The target is UPF0102 protein DCY97_11810 from Bacteroidota, or possibly one domain of it, and the binder is a nanobody. The site spans a helix, the loop and strand that follow it, and a stretch near the target's C-terminus. All structures and binding outcomes here come from computation, and none has been measured.

Target sequence: MSEHNETGKIGEEVAREFLIKKGYRILDVNWRYNFKEIDIVAQQNNTMVFVEVKTRATLAFELPQEAVTLKKMRHLVYAADAYLTQKHLDLNSRFDIVTVLAAEPFRVLEHLEDAFRPNELL

Starting nanobody: DVQLVESGGGLVQPGGSLRLSCAASGRTYIVNRMGWFRQAPGKEREFIGAIIWFPGTTYYAVSEKGRFTISRDNSKNTLYLQMNSLRPEDTAVYYCAASSRLGRSTRESSFDYWGQGTLVTVSS

Backbone model:
Amino acid sequence: MSEHNETGKIGEEVAREFLIKKGYRILDVNWRYNFKEIDIVAQQNNTMVFVEVKTRATLAFELPQEAVTLKKMRHLVYAADAYLTQKHLDLNSRFDIVTVLAAEPFRVLEHLEDAFRPNELL
Amino acid sequence: DVQLVESGGGLVQPGGSLRLSCAASGRTYIVNRMGWFRQAPGKEREFIGAIIWFPGTTYYAVSEKGRFTISRDNSKNTLYLQMNSLRPEDTAVYYCAASSRLGRSTRESSFDYWGQGTLVTVSS
Repeated sequence: MSEHNETGKIGEEVAREFLIKKGYRILDVNWRYNFKEIDIVAQQNNTMVFVEVKTRATLAFELPQEAVTLKKMRHLVYAADAYLTQKHLDLNSRFDIVTVLAAEPFRVLEHLEDAFRPNELL
Repeated sequence: DVQLVESGGGLVQPGGSLRLSCAASGRTYIVNRMGWFRQAPGKEREFIGAIIWFPGTTYYAVSEKGRFTISRDNSKNTLYLQMNSLRPEDTAVYYCAASSRLGRSTRESSFDYWGQGTLVTVSS
């Protein structure tokens, strides 16, 4: 069953709407380049915000596949570098994690701003 | 909060080589990009090249013709500039710069932290 794919898509839509309500400008969603993906690319004032959307199936616990791993964080930085290069952008950059409860009613549980920095991943 | 200290400058003959170092200290975990600029007497400061600290990608001024190579040693928080085939017109004060920005800007305003500079003189 592709319930995870549908849940992930709904979670990303919920995260996007949440960010719009917070005043972010959405620049791209599901941006892909050479096996790299960014769930949401947003801008807050003069800061580029690269967002990884994490979904939780329940409030009770987090499944291992729901976690944002070190590997995923590194891949997000690679993708952000590619994005900024292709768009010829020179702005401060921030990496956020938005956690969505993937059970009715779908809602944002947490928006962790500046969740990690690239050089912490070395 | 981030301090940069250049070293390795000095007098060198034309055709010679020199390696500059820039040691970073303080809140180095906020540094995402480091680079080199230089300023010749009576000229504006010009970009040489930079490195994106993670993943280690380098980029150079369009005018750079491959005589200079940027590298880093993460364990020492140190940036390097290897300069080969030096010419009298390479005489300048060389500056290390750092930024919390990603992206590949060549502008001075894109770098927030600066070293004091180290003088390189290329003369017969």

Numbering runs sequentially along each chain rather than by an antibody scheme. At the outset, the nanobody's CDR1 lies along target R117 to N119, CDR2 meets the helix around target Y78, and CDR3 reaches from target D81 to F95. Each candidate edits the running best, initially this starting nanobody.

## Candidate 1: position 30

The edit is I to Y at position 30 in CDR1, where isoleucine only grazes target R117 and N119. It seems to be inconsequential for predicted binding, so isoleucine stays. The tyrosine rests against R117 while binder R101 loses contact with target N92, perhaps an even trade.

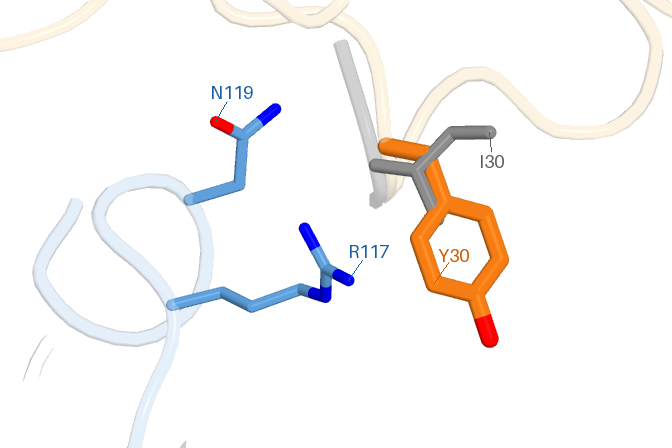
I to Y at position 30, with the old side chain gray, the new one orange, and target R117 and N119 blue. The close-ups each come from a single predicted structure, whose polar contacts are dashed; the description keeps to bonds found in a majority of the models.

## Candidate 2: position 101

R to Q at position 101 replaces a CDR3 arginine that forms a salt bridge with target D90 and lies against L91 and N92. The short version: likely worse binding, and arginine is kept. The variant cannot be placed reliably, but losing the positive charge opposite D90 is a plausible cause.

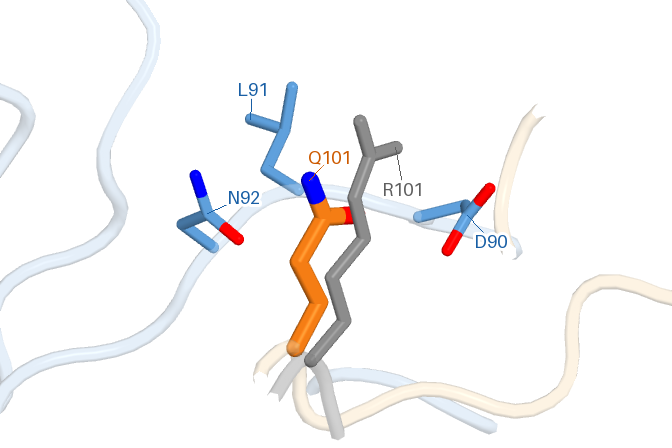
R to Q at position 101, overlaid on the earlier pose beside target D90, L91 and N92.

## Candidate 3: position 102

L to K at position 102 changes a CDR3 leucine nestled among target L84, S93, F95 and P118. The computed binding call is a large loss, and the edit is dropped. No dependable pose emerges, though lysine would presumably bring a charge into largely nonpolar surroundings.

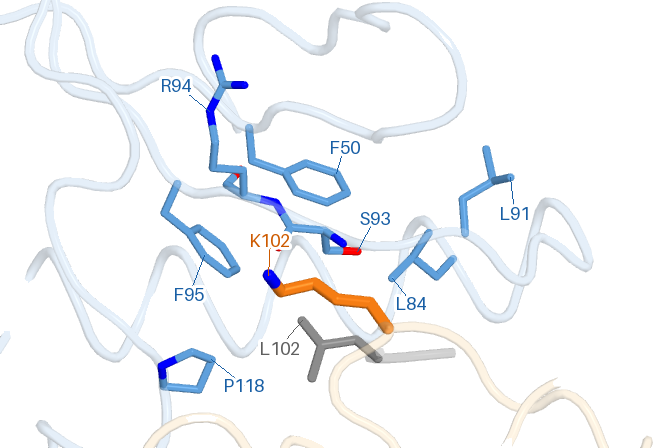
L to K at position 102, overlaid on the earlier pose near target L84, S93, F95 and P118.

## Candidate 4: positions 29 and 54

Y to L at position 29 comes with F to L at position 54. In CDR1, Y29 touches target R117 and makes a backbone hydrogen bond to N119. In CDR2, F54 sits among target R74, V77, Y78, P118 and L122.

The pair appears unfavorable to predicted binding, so both aromatics stay. The pose is uncertain. Leucine may underfill the space around F54, but either edit could be responsible.

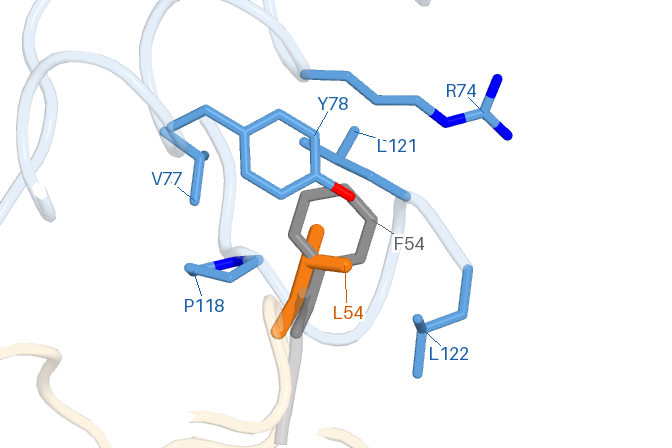
F to L at position 54, with target R74, V77, Y78, P118, L121 and L122.

## Candidate 5: position 102

L to S at position 102 puts a small polar residue where leucine meets target L84, S93, F95 and P118. In short, binding is predicted to improve, and this becomes the running best.

The nanobody shifts, and S102 forms a backbone-to-backbone hydrogen bond with target S93 while still touching P118. Binder R33 trades its salt bridge with target D90 for a hydrogen bond to N92, and binder N32 gains a bond to target N119 as binder T28 loses one. The smaller side chain probably lets CDR3 approach the target strand closely enough to pair with it.

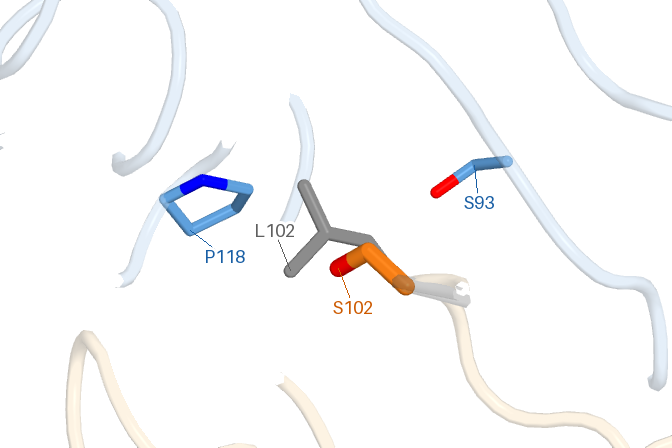
L to S at position 102, with the old binder overlaid on the new pose beside target S93 and P118.

## Candidate 6: position 55

P to N at position 55 removes a CDR2 proline resting on target Y78 and D81. The modelled binding call is a large loss, so proline remains. Asparagine scarcely reaches D81, and binder T57 loses its hydrogen bond there, although binder R104 gains a salt bridge to that aspartate. This helix face seems to prefer nonpolar packing.

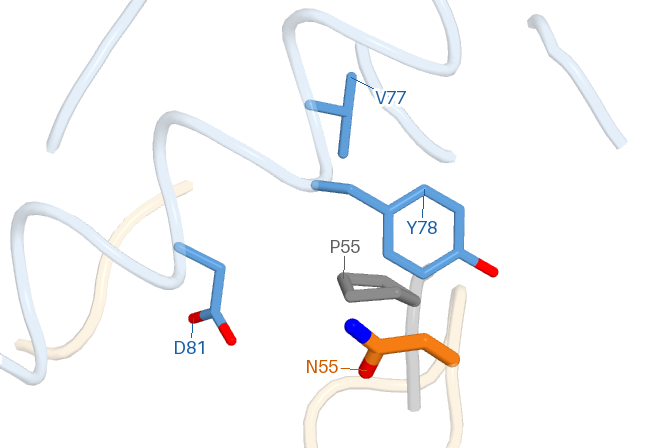
P to N at position 55, with target V77, Y78 and D81.

## Candidate 7: position 103

G to N at position 103 adds a side chain where the CDR3 backbone hydrogen-bonds to target S93. Placed in the running best, it looks strongly unfavorable to predicted binding and is discarded. Asparagine bonds to target N92, but binder R33 loses its own bond there, and other contacts rearrange. The loop may need glycine's compactness or backbone freedom.

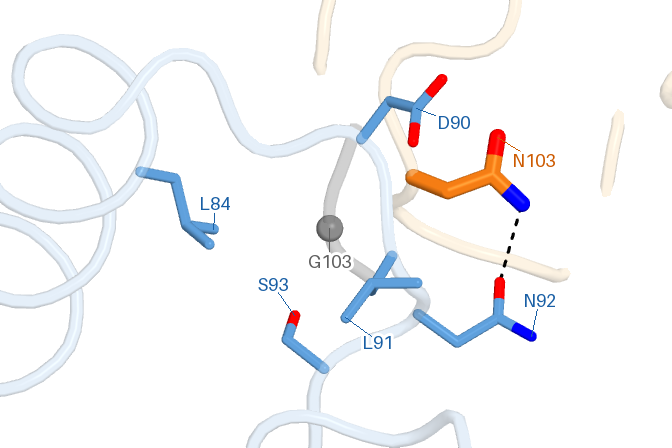
G to N at position 103, with target L84 and D90 through S93.

## Candidate 8: positions 33 and 104

R to L at position 33 is paired with R to V at position 104. In CDR1, R33 hydrogen-bonds to target N92. In CDR3, R104 touches target L84, bonds to T85 and pairs backbones with L91.

The upshot is an expectation of much worse binding, so both arginines stay. There is no trustworthy pose. Removing two positive charges near target D81 and D90 could hurt, but the edits' effects cannot be separated.

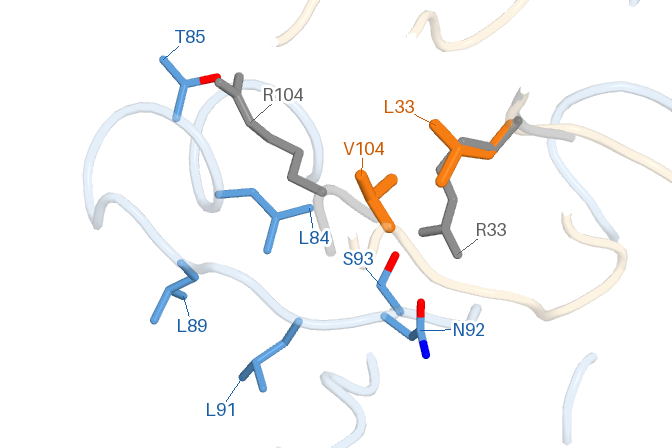
R to L at position 33 and R to V at position 104, overlaid on the earlier pose near target L84, T85, L91 and N92.

## Candidate 9: position 103

G to L at position 103 puts a nonpolar side chain on the backbone that bonds to target S93. The predicted call is a large loss of binding, and glycine is retained. The pose is unresolved, but with asparagine and leucine both faring badly, room or backbone geometry probably matters more than polarity.

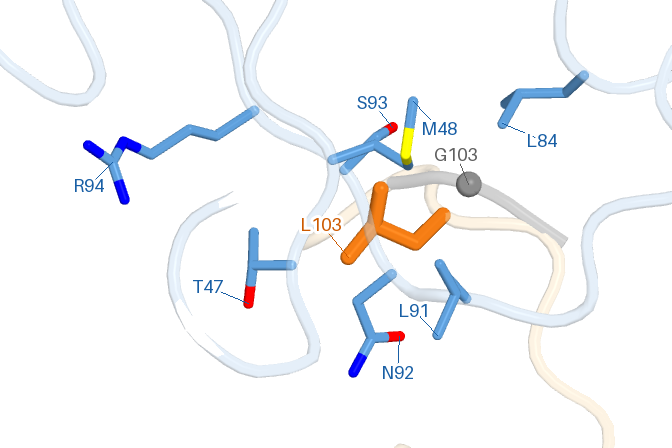
G to L at position 103, overlaid on the earlier pose near target L84 and L91 through R94.

## Candidate 10: position 55

P to L at position 55 replaces the proline against target Y78 and D81 with a longer side chain. The edit seems favorable to modelled binding and is carried forward.

Leucine touches the same two residues in a shifted pose. Binder Y29 now leans on target R117, binder R33 regains target D90, and framework N74 reaches target L122, while two CDR1 hydrogen bonds to target N119 disappear. Leucine may fit the helix better, though the contacts alone do not settle it.

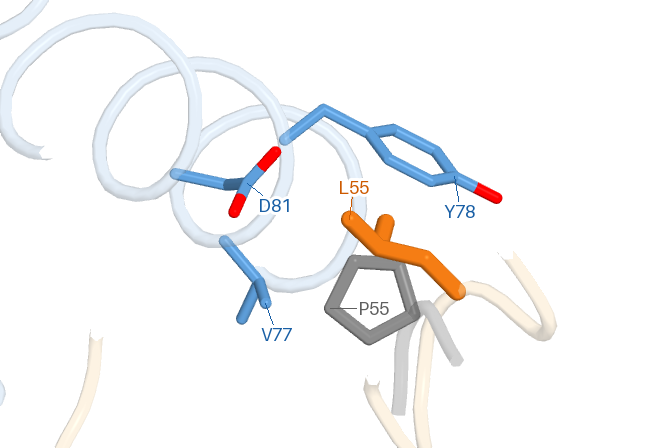
P to L at position 55, with target V77, Y78 and D81.

## Candidate 11: positions 31 and 100

V to I at position 31 accompanies S to T at position 100. In CDR1, the V31 backbone bonds to target N119, and in CDR3, S100 bonds to target N92. The short version is better predicted binding, and both edits join the running best.

The pose moves again. I31 only brushes N119, and the T100 backbone bonds to target R117. Binder Y29 and N32 recover their bonds to target N119, while the three contacts gained in the previous candidate go. The extra bulk may reseat both loops, but neither edit can be credited alone.

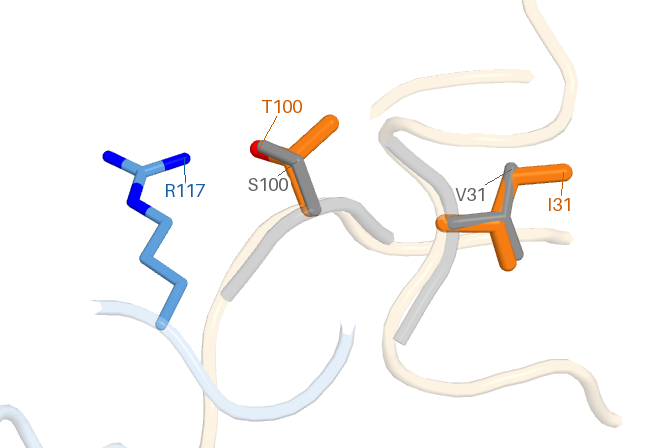
V to I at position 31 and S to T at position 100, with the old binder overlaid on the new pose beside target R117.

## Candidate 12: position 102

S to L at position 102 restores the original residue where serine pairs backbones with target S93 and touches P118. The computed binding call is a loss, so serine stays. Leucine regains target L84 and F95, but the pose shifts, the S93 pairing goes, and binder N32 lets go of target N119. Those hydrogen bonds appear to outweigh the hydrophobic contact.

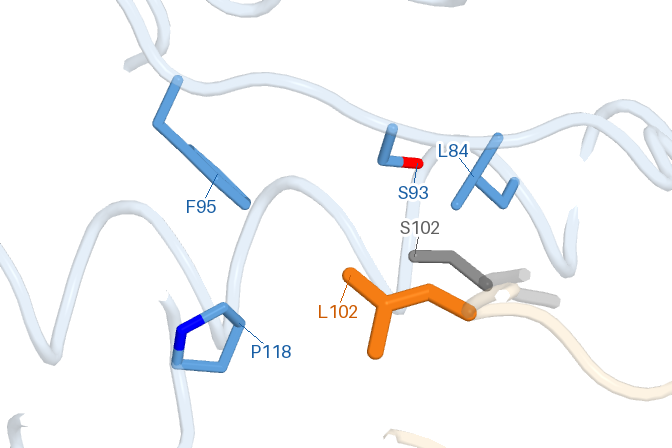
S to L at position 102, with the old binder overlaid on the new pose among target L84, S93, F95 and P118.

## Candidate 13: positions 104 and 105

R to Y at position 104 comes with S to F at position 105. Both old CDR3 residues pair backbones with target L91. R104 also forms a salt bridge with target D81, bonds to T85 and touches L84, while S105 lies against target L91 and N92.

Together the edits look highly unfavorable to predicted binding, and neither is kept. Without a reliable pose, lost charge and crowding by either ring all remain possible explanations.

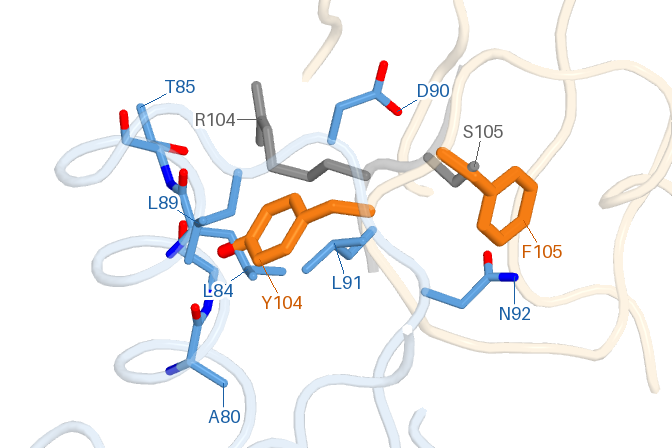
R to Y at position 104 and S to F at position 105, overlaid on the earlier pose near target D81, T85, L91 and N92.

## Candidate 14: position 32

N to Y at position 32 replaces a CDR1 asparagine that touches target P118 and hydrogen-bonds to N119, including its backbone. Put briefly, binding is expected to be far worse, and asparagine stays. Tyrosine keeps only P118, and binder F54 loses target P118 and L121, although binder S102 gains bonds to target S93. The ring probably cannot reproduce the compact amide's bonding and may disturb F54.

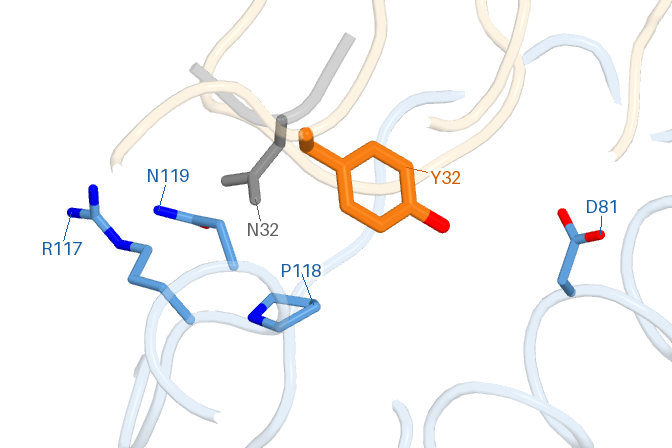
N to Y at position 32, with target D81, R117, P118 and N119.

## Candidate 15: position 55

L to N at position 55 changes the leucine now lying across target V77, Y78 and D81. The modelled binding call is a large loss, so leucine stays. Asparagine only skims Y78 and D81, and neighboring binder F54 loses target R74 and L121. Since asparagine also fares badly against proline, a need for nonpolar packing is the likely explanation.

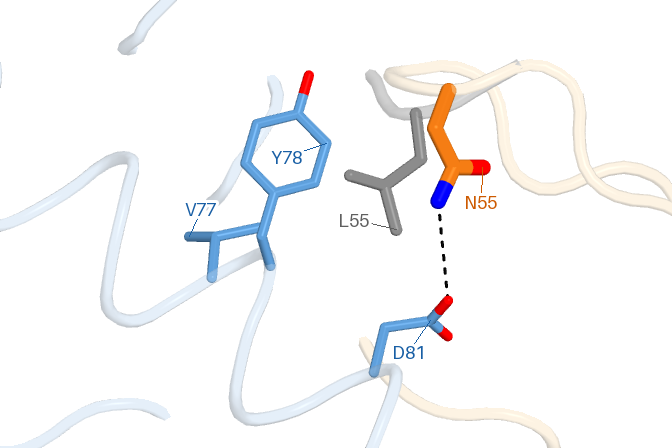
L to N at position 55, with target V77, Y78 and D81.

## What this target wants

The best design overall is candidate 11, predicted to bind far better than the start, with a confidently modelled interface. It carries V to I at position 31, P to L at position 55, S to T at position 100 and L to S at position 102.

Final nanobody: DVQLVESGGGLVQPGGSLRLSCAASGRTYIINRMGWFRQAPGKEREFIGAIIWFLGTTYYAVSEKGRFTISRDNSKNTLYLQMNSLRPEDTAVYYCAASTRSGRSTRESSFDYWGQGTLVTVSS

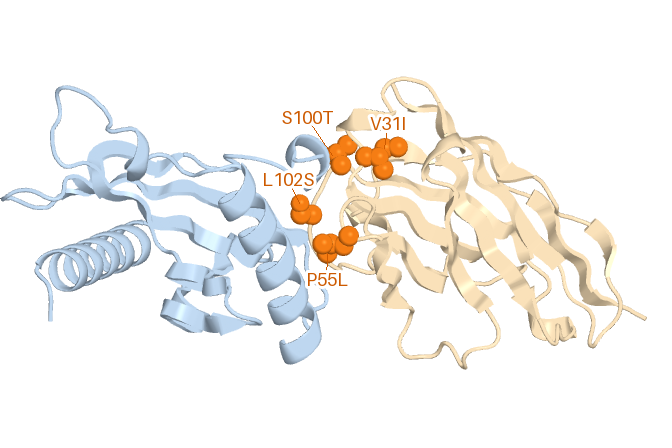
The final complex, with the target pale blue, the binder pale orange and side chains that differ from the start as orange spheres.

The predictions favor nonpolar side chains against the target helix at V77 and Y78, supplied by binder L55 and probably F54, which is never edited alone. Beside target N119 they favor the compact amide of binder N32. Along target L91 to S93 they favor backbone hydrogen bonds from CDR3, with a small serine at binder position 102 and glycine at 103. Arginines seem to suit the surface around target D81, D90 and N92, although only binder R101 is tested singly, and the evidence for binder R33 and R104 comes from paired edits.

In the binder, the predictions argue against bulk at positions 32, 102 and 103, lysine at 102, asparagine at 55, paired aromatics at 104 and 105, and removal of the interface arginines.